The binder covered a loop-rich surface of a TIGR03619 family F420-dependent LLM class oxidoreductase from Actinomycetota, a patch mixing greasy side chains, histidines, prolines and charged groups. All structures and binding outcomes here were predicted by a model rather than measured.

Target sequence: MNGLTFGLQLPVQAQSTLFAQPWERDAGPAEIAAVAQACDAHGFGYVAVCDHVAIPREHAPRMTTTWYDTVATLGWLAGITRRVKLLSHVYVVAYRHPLLTAKAFATLDALSGGRAVLGVGAGHLEGEFALLGVPFAERGRRTDEAVRAVRAKFADEWGGGDGGQRPRPVQPGGPPIWIGGSSPAAIDRAARLGDGWLPQGPPPEGTAAAVAALRARLAAAGRADAPFVVGGGMHVYVGVPHDGVPERAVTGEPEKIAALLRAEAELGVTHVQLSFPVRGHEELVDQIAAFAHEVMPLAGGGGEG

The starting 72-residue minibinder, which served as the first baseline: MNYQKMTIDELVKFMAKEFPLETEYMIELYDEAKEDGDDPIETLENMAELAGDQGSEFSGYLNILIKKLKEQ

Backbone model:
Amino acid sequence: MNGLTFGLQLPVQAQSTLFAQPWERDAGPAEIAAVAQACDAHGFGYVAVCDHVAIPREHAPRMTTTWYDTVATLGWLAGITRRVKLLSHVYVVAYRHPLLTAKAFATLDALSGGRAVLGVGAGHLEGEFALLGVPFAERGRRTDEAVRAVRAKFADEWGGGDGGQRPRPVQPGGPPIWIGGSSPAAIDRAARLGDGWLPQGPPPEGTAAAVAALRARLAAAGRADAPFVVGGGMHVYVGVPHDGVPERAVTGEPEKIAALLRAEAELGVTHVQLSFPVRGHEELVDQIAAFAHEVMPLAGGGGEG
Amino acid sequence: MNYQKMTIDELVKFMAKEFPLETEYMIELYDEAKEDGDDPIETLENMAELAGDQGSEFSGYLNILIKKLKEQ
Repeated sequence: MNGLTFGLQLPVQAQSTLFAQPWERDAGPAEIAAVAQACDAHGFGYVAVCDHVAIPREHAPRMTTTWYDTVATLGWLAGITRRVKLLSHVYVVAYRHPLLTAKAFATLDALSGGRAVLGVGAGHLEGEFALLGVPFAERGRRTDEAVRAVRAKFADEWGGGDGGQRPRPVQPGGPPIWIGGSSPAAIDRAARLGDGWLPQGPPPEGTAAAVAALRARLAAAGRADAPFVVGGGMHVYVGVPHDGVPERAVTGEPEKIAALLRAEAELGVTHVQLSFPVRGHEELVDQIAAFAHEVMPLAGGGGEG
Repeated sequence: MNYQKMTIDELVKFMAKEFPLETEYMIELYDEAKEDGDDPIETLENMAELAGDQGSEFSGYLNILIKKLKEQ
């Protein structure tokens, strides 16, 4: 099957100066809801929410302290959407006991009718680890252990030892677990432990090489033929760009945009996270609709859902 | 645009245009690490990983820059 699935990291819920656009500062839950519901209505495969617990003071000028709680926000989104998957992108599983993660995502899956997806990252904010009393140096090992423990609980009420959990997830085997990051370590983790891989920005060796490395590791793990999500990204503006659209954005005619997406699909990408340089939430909703109407049919895609 | 084929100078100019605040900060951290006797490449690697945790494209461009710096 050659269809691409498209997703979007929701605005407003996380306001790092690296990605939050000026209009987001004056926006709140109503705007998050409008954007999520537009994705839901237009066949996007997922919406995504970030994870930070507390921002160390030294990082606040660039990261800001505005980061909605991942699970609380996804739970709320579950109640106002019907089809779109609900992705953490990414949840730092090492920040908390694996039983907490397993409970939260099994509950989210039950409440949403099988739409939870656990996107996992190791986390790199050392000061946040310190605030939480978790050793930063152990984050990789703790991430691996947490993923295994969570998957065991997804599979069985008593998985991984003493301490049973209900409700059970709706999805067979539990919510899919996708591993984030573009480093060789992240690709290795995805192949060993994940159901998918989510790069974060252009891979340093290029997409083709990164996908080849992923596929080689999957084959070495005996998983060459397993269904596996391969993430990609596109900063995009459908139609005539306004003055604020950056040079790195893909702009212009739908067929041009679709051709670039088909090229990514030929490299093995299955899921593309979109971002749109817009001046307000209504423009974002319009861009979501335009992409869905004009680009998705030409790219051979649309969310399977 | 093939970022992997850009020179270091071309890539930094592109990053400064597209991510002016974060590129300025990157340069500050790099210069501070050199002056303090810390490893400037490791400093950039930490910055790239943190930007990646935030889902920022900047992470990808910074990782390309790091690769080029290591090749020098």

## Mutant 1: E18→A, A51→G

Binder E18, in helix 1, hydrogen-bonded to the backbone of target E247 and R248 and formed a salt bridge with R248. A51, in helix 3, only grazed target L18. Predicted affinity fell far below the baseline's, and no reliable pose emerged. Alanine cannot replace those polar contacts, and glycine may have loosened the helix.

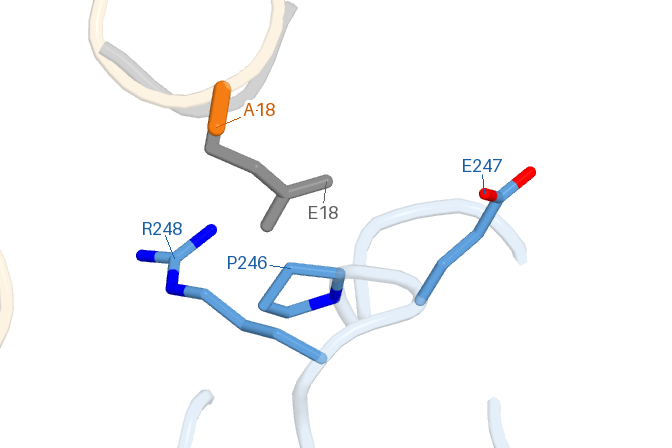
E18→A near target P246, E247 and R248, with the old side chain gray, the new one orange and target residues blue. Only one of the repeated predictions is pictured each time, with dashes for its possible hydrogen bonds; the discussion ignores those that don't recur across predictions.

## Mutant 2: E18→V, E57→W

Alongside E18, this changed binder E57 in helix 4, which lay against target H235 and also paired with R248. The modelled binder held the target much less firmly, with no convincing placement. Removing both acidic partners of R248 plausibly hurt, as might tryptophan's bulk.

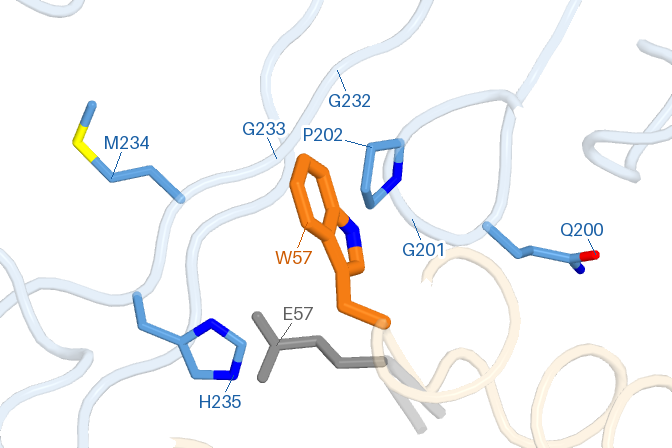
E57→W near target Q200, G201, P202 and H235.

## Mutant 3: F19→Q, E22→I

Binder F19, in a loop, rested on target R248, and E22, in helix 2, on target L18. This mutant was predicted to bind about as well as the baseline, which stayed in place. Both new side chains kept the same partners, suggesting that neither the ring nor the acid was essential.

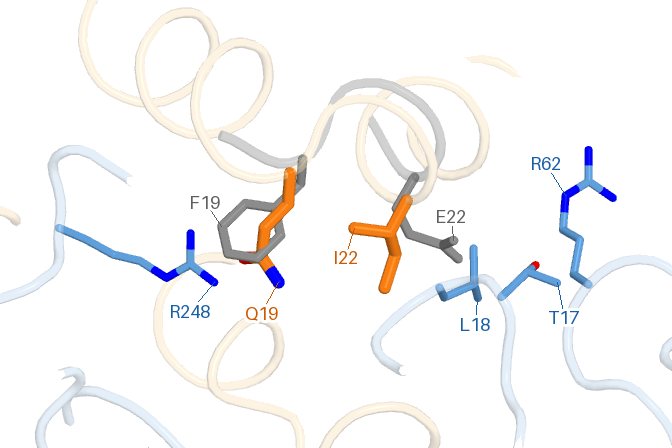
F19→Q and E22→I near target T17, L18, R62 and R248.

## Mutant 4: E22→K, Y61→R

Binder E22 touched target L18, while Y61, in helix 4, lay on target P202. Computed affinity dropped sharply, and the model could not settle on a pose. Aromatic rings stack well on proline, so arginine may have been a poor substitute, though the lysine could share the blame.

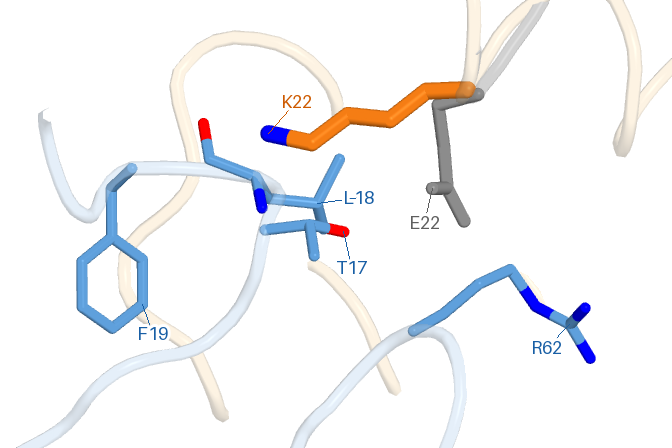
E22→K overlaid on the baseline pose, near target T17, L18, F19 and R62.

## Mutant 5: Y25→H, E57→L

Binder Y25, in helix 2, leaned on target R62, and E57 met target H235 and R248. The model had this binder gripping far more weakly, with no dependable pose. Histidine offers less surface to the arginine, and leucine may have put unwelcome greasy bulk at 57.

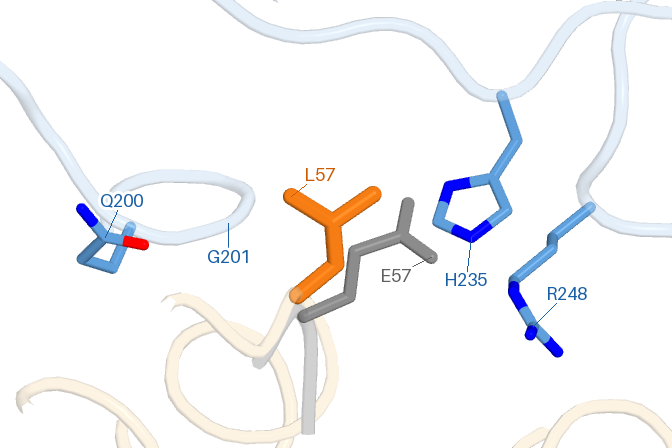
E57→L near target Q200, G201, H235 and R248.

## Mutant 6: F19→L, E57→R

Binder F19 and E57 both contacted target R248. This was probably a much weaker binder than the baseline, going by the prediction, and its position was unresolved. A long, positive side chain facing R248 seemed the likelier culprit, since position 19 had tolerated glutamine.

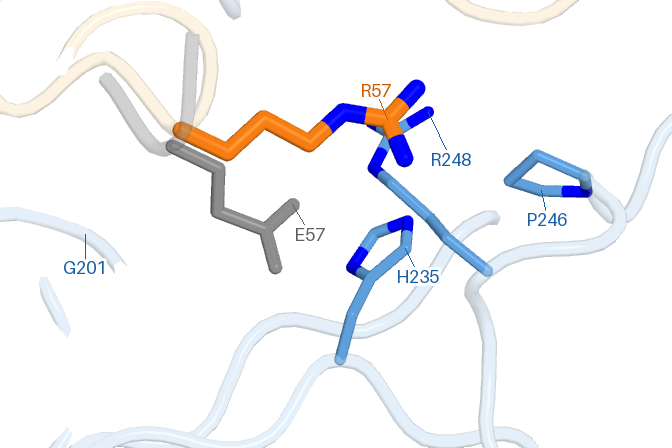
E57→R overlaid on the baseline pose, near target G201, H235, P246 and R248.

## Mutant 7: L50→Q, E57→K

Binder L50, in helix 3, nestled against target M63 and L125, while E57 paired with target R248. Predicted affinity was far lower, again without a trustworthy pose. Glutamine made a hydrophobic contact polar and lysine reversed a charge, either of which could explain it.

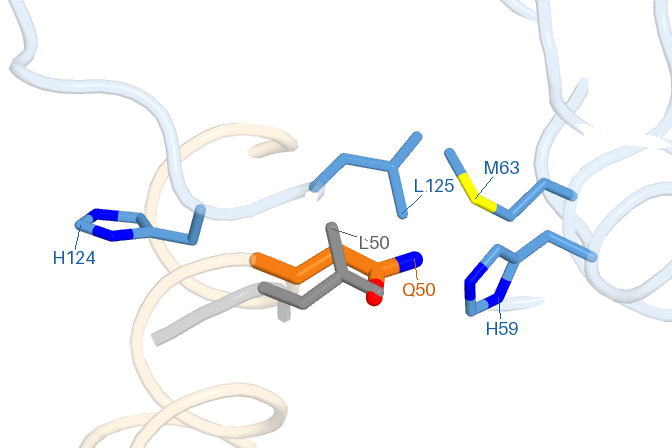
L50→Q near target H59, M63, H124 and L125.

## Mutant 8: E57→S, Y61→F

Binder E57 contacted target H235 and R248, and Y61 covered target P202. The modelled binder held the target more firmly, and both changes were carried into a new baseline.

S57 only brushed target Q200, G201, P202 and H235, while F61 stayed on P202. Elsewhere, binder Y3 reached P202 and D53 gained a backbone hydrogen bond to target V90, although E49 lost its hydrogen bond to target H124. The salt bridge at 57 was evidently dispensable. A small residue may have let the binder seat better, but its effect could not be separated from the lost tyrosine hydroxyl.

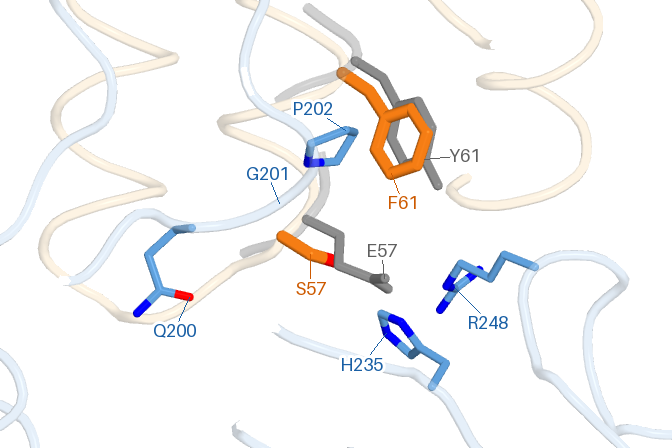
E57→S and Y61→F near target Q200, G201, P202, H235 and R248.

## Mutant 9: E18→V, Q54→M

Binder E18 gripped the target's P246–R248 loop. Q54, in helix 3, sat against target F19 and W67 and hydrogen-bonded to H52. Binding was predicted to be much weaker than the new baseline's, and no credible pose was found. Both replacements gave up side-chain hydrogen bonds, a likely cause.

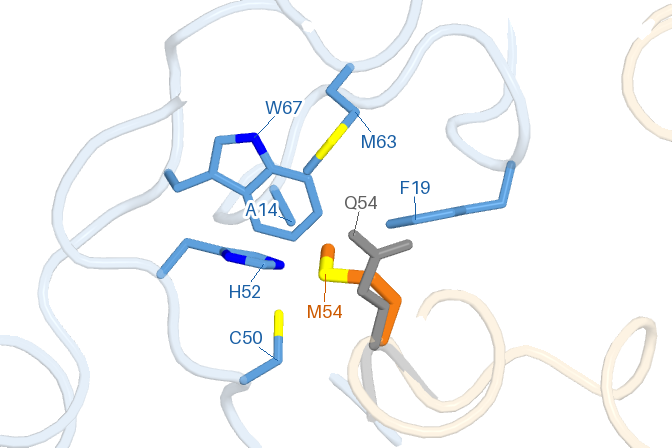
Q54→M overlaid on the baseline pose, near target F19, H52, M63 and W67.

## Mutant 10: Q54→W, S59→Y

Binder Q54 contacted target F19, H52 and W67, whereas S59, in helix 4, hardly reached target Q200. Computed affinity was far below the baseline's. W54 touched target F19, H52 and M63 but lacked the H52 hydrogen bond, and Y59 only skimmed target L18 and Q200. Binder D53 lost its hydrogen bonds to the backbone of target V90 and H124, so the added bulk may have displaced helix 3.

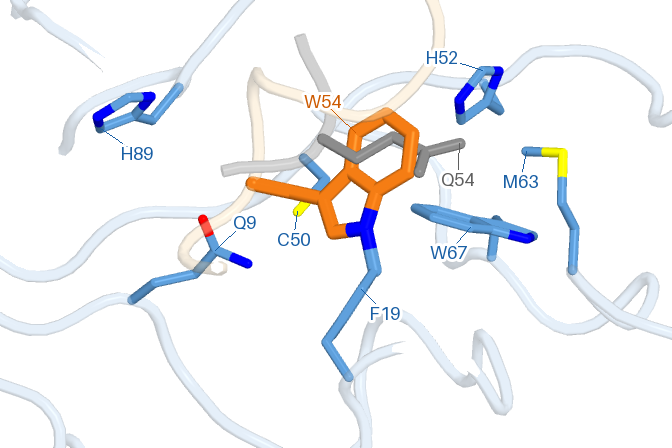
Q54→W near target F19, H52, M63 and W67.

## Mutant 11: F19→M, F61→R

Binder F19 lay on target R248 and F61 on target P202. The predicted hold was much looser, with no clear pose. Arginine at 61 had now accompanied two large losses, supporting a preference for a ring there without isolating it.

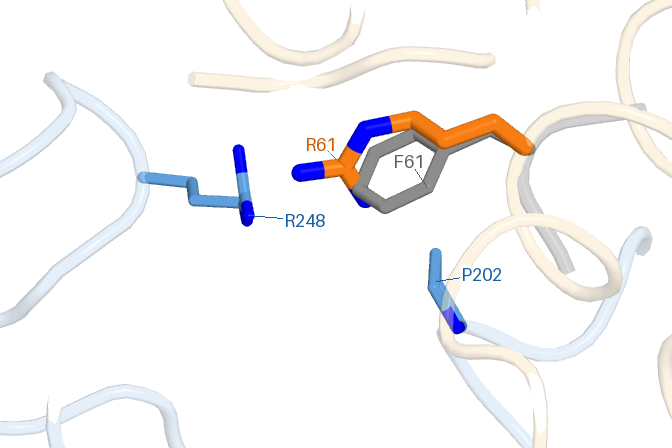
F61→R overlaid on the baseline pose, near target P202 and R248.

## Mutant 12: L50→W, S57→L

Binder L50 now rested on target H124 and L125, and S57 lightly touched the Q200–P202 stretch and H235. This mutant was expected to bind far more weakly than the baseline. W50 spread across target L18, F19, R62, M63 and H124, and L57 pressed on G201 and H235. However, binder E18 lost its packing on target R248, and D53 its hydrogen bond to the H124 backbone. The larger residues probably pushed other contacts out of register.

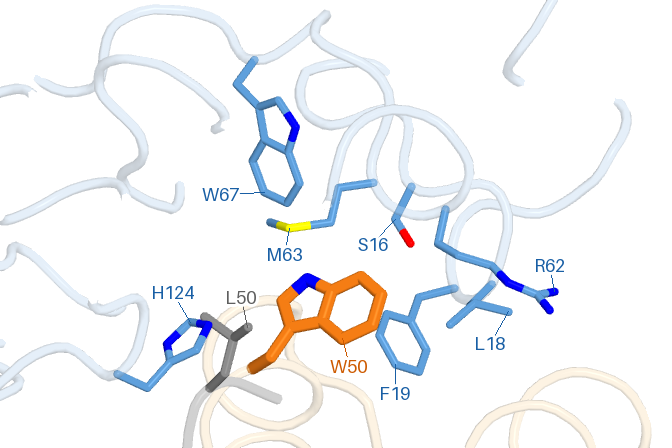
L50→W near target L18, F19, R62, M63 and H124.

## Mutant 13: E18→Y, N63→M

Binder E18 held the target's P246–R248 loop, and N63, in helix 4, touched target P204. Modelled affinity fell steeply, and the placement was uncertain. Like alanine and valine, tyrosine lacks the carboxylate that seemed to secure this loop, though methionine's share was unknown.

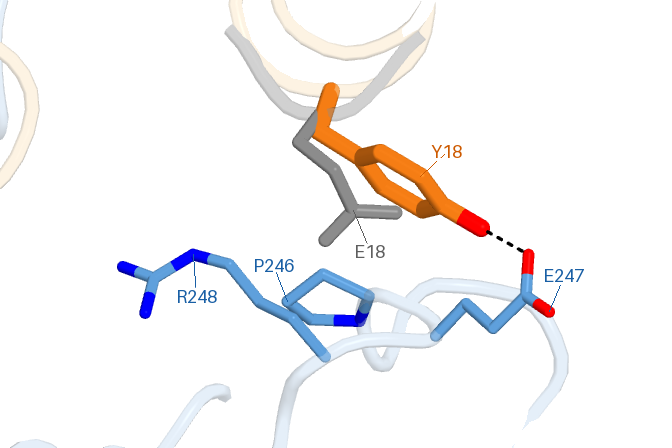
E18→Y near target P246, E247 and R248.

## Mutant 14: E22→L, D53→E

Binder E22 touched target L18. D53, in helix 3, bonded backbone to backbone with target V90 and hydrogen-bonded to the G123 and H124 backbones and the H124 side chain. The binder was predicted to hold on more firmly, and this pair joined the baseline.

L22 stayed on target L18, a natural hydrophobic match. E53 kept the hydrogen bonds and added packing on G123 and H124, while binder N46 gained a hydrogen bond to the H124 backbone. Glutamate's extra reach may have improved the fit, although neither change was tested alone.

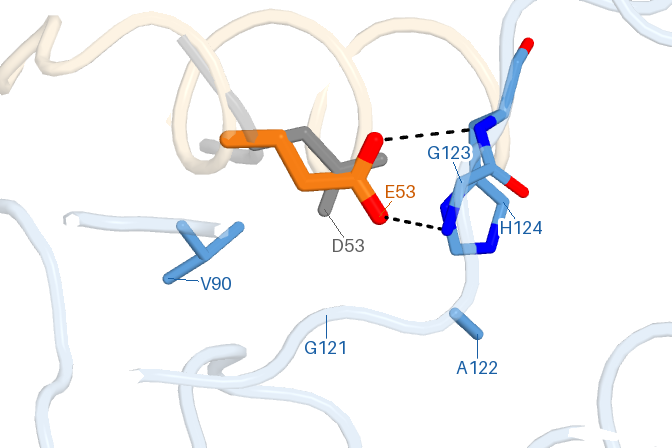
D53→E near target V90, G121, A122, G123 and H124.

## Mutant 15: G55→T, F61→Y

Binder G55, in a loop, just grazed target Q9 and Q200, and F61 covered target P202. The prediction made this a much weaker binder than the baseline. T55 pressed on target Q9 and H89, Y61 stayed on P202, and binder N46 lost hold of target H124. Tyrosine had been workable at the start, so suspicion fell mainly on threonine, which could crowd the site or strain a turn suited to glycine.

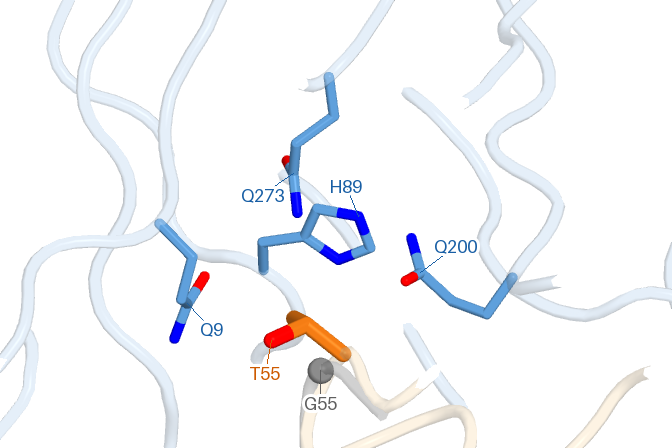
G55→T near target Q9, H89 and Q200.

## What the target wants

The best design was mutant 14, carrying E22→L, D53→E, E57→S and Y61→F. It had a confidently modelled interface and was predicted to bind far better than the start.

Final sequence: MNYQKMTIDELVKFMAKEFPLLTEYMIELYDEAKEDGDDPIETLENMAELAGEQGSSFSGFLNILIKKLKEQ

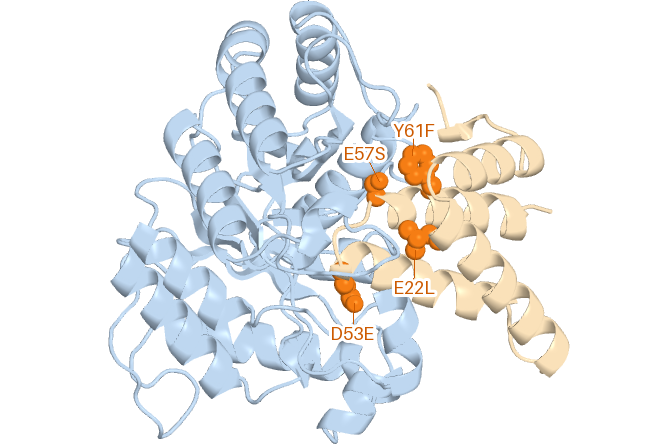
The final complex, with the target pale blue, the binder pale orange and the changed side chains as orange spheres.

The predictions favored two acidic anchors on the binder: E18 against target E247 and R248, and E53 against target G123 and H124. Around them, they favored leucines at binder positions 22 and 50, a hydrogen-bonding glutamine at 54, and phenylalanine at 61 on target P202. Small residues seemed best at 55 and 57.

The predictions argued against removing the acid at 18, placing bulky or positive residues at 57, using arginine at 61, or forcing tryptophan into 50 or 54. All changes came in pairs, so each of these preferences remained an inference.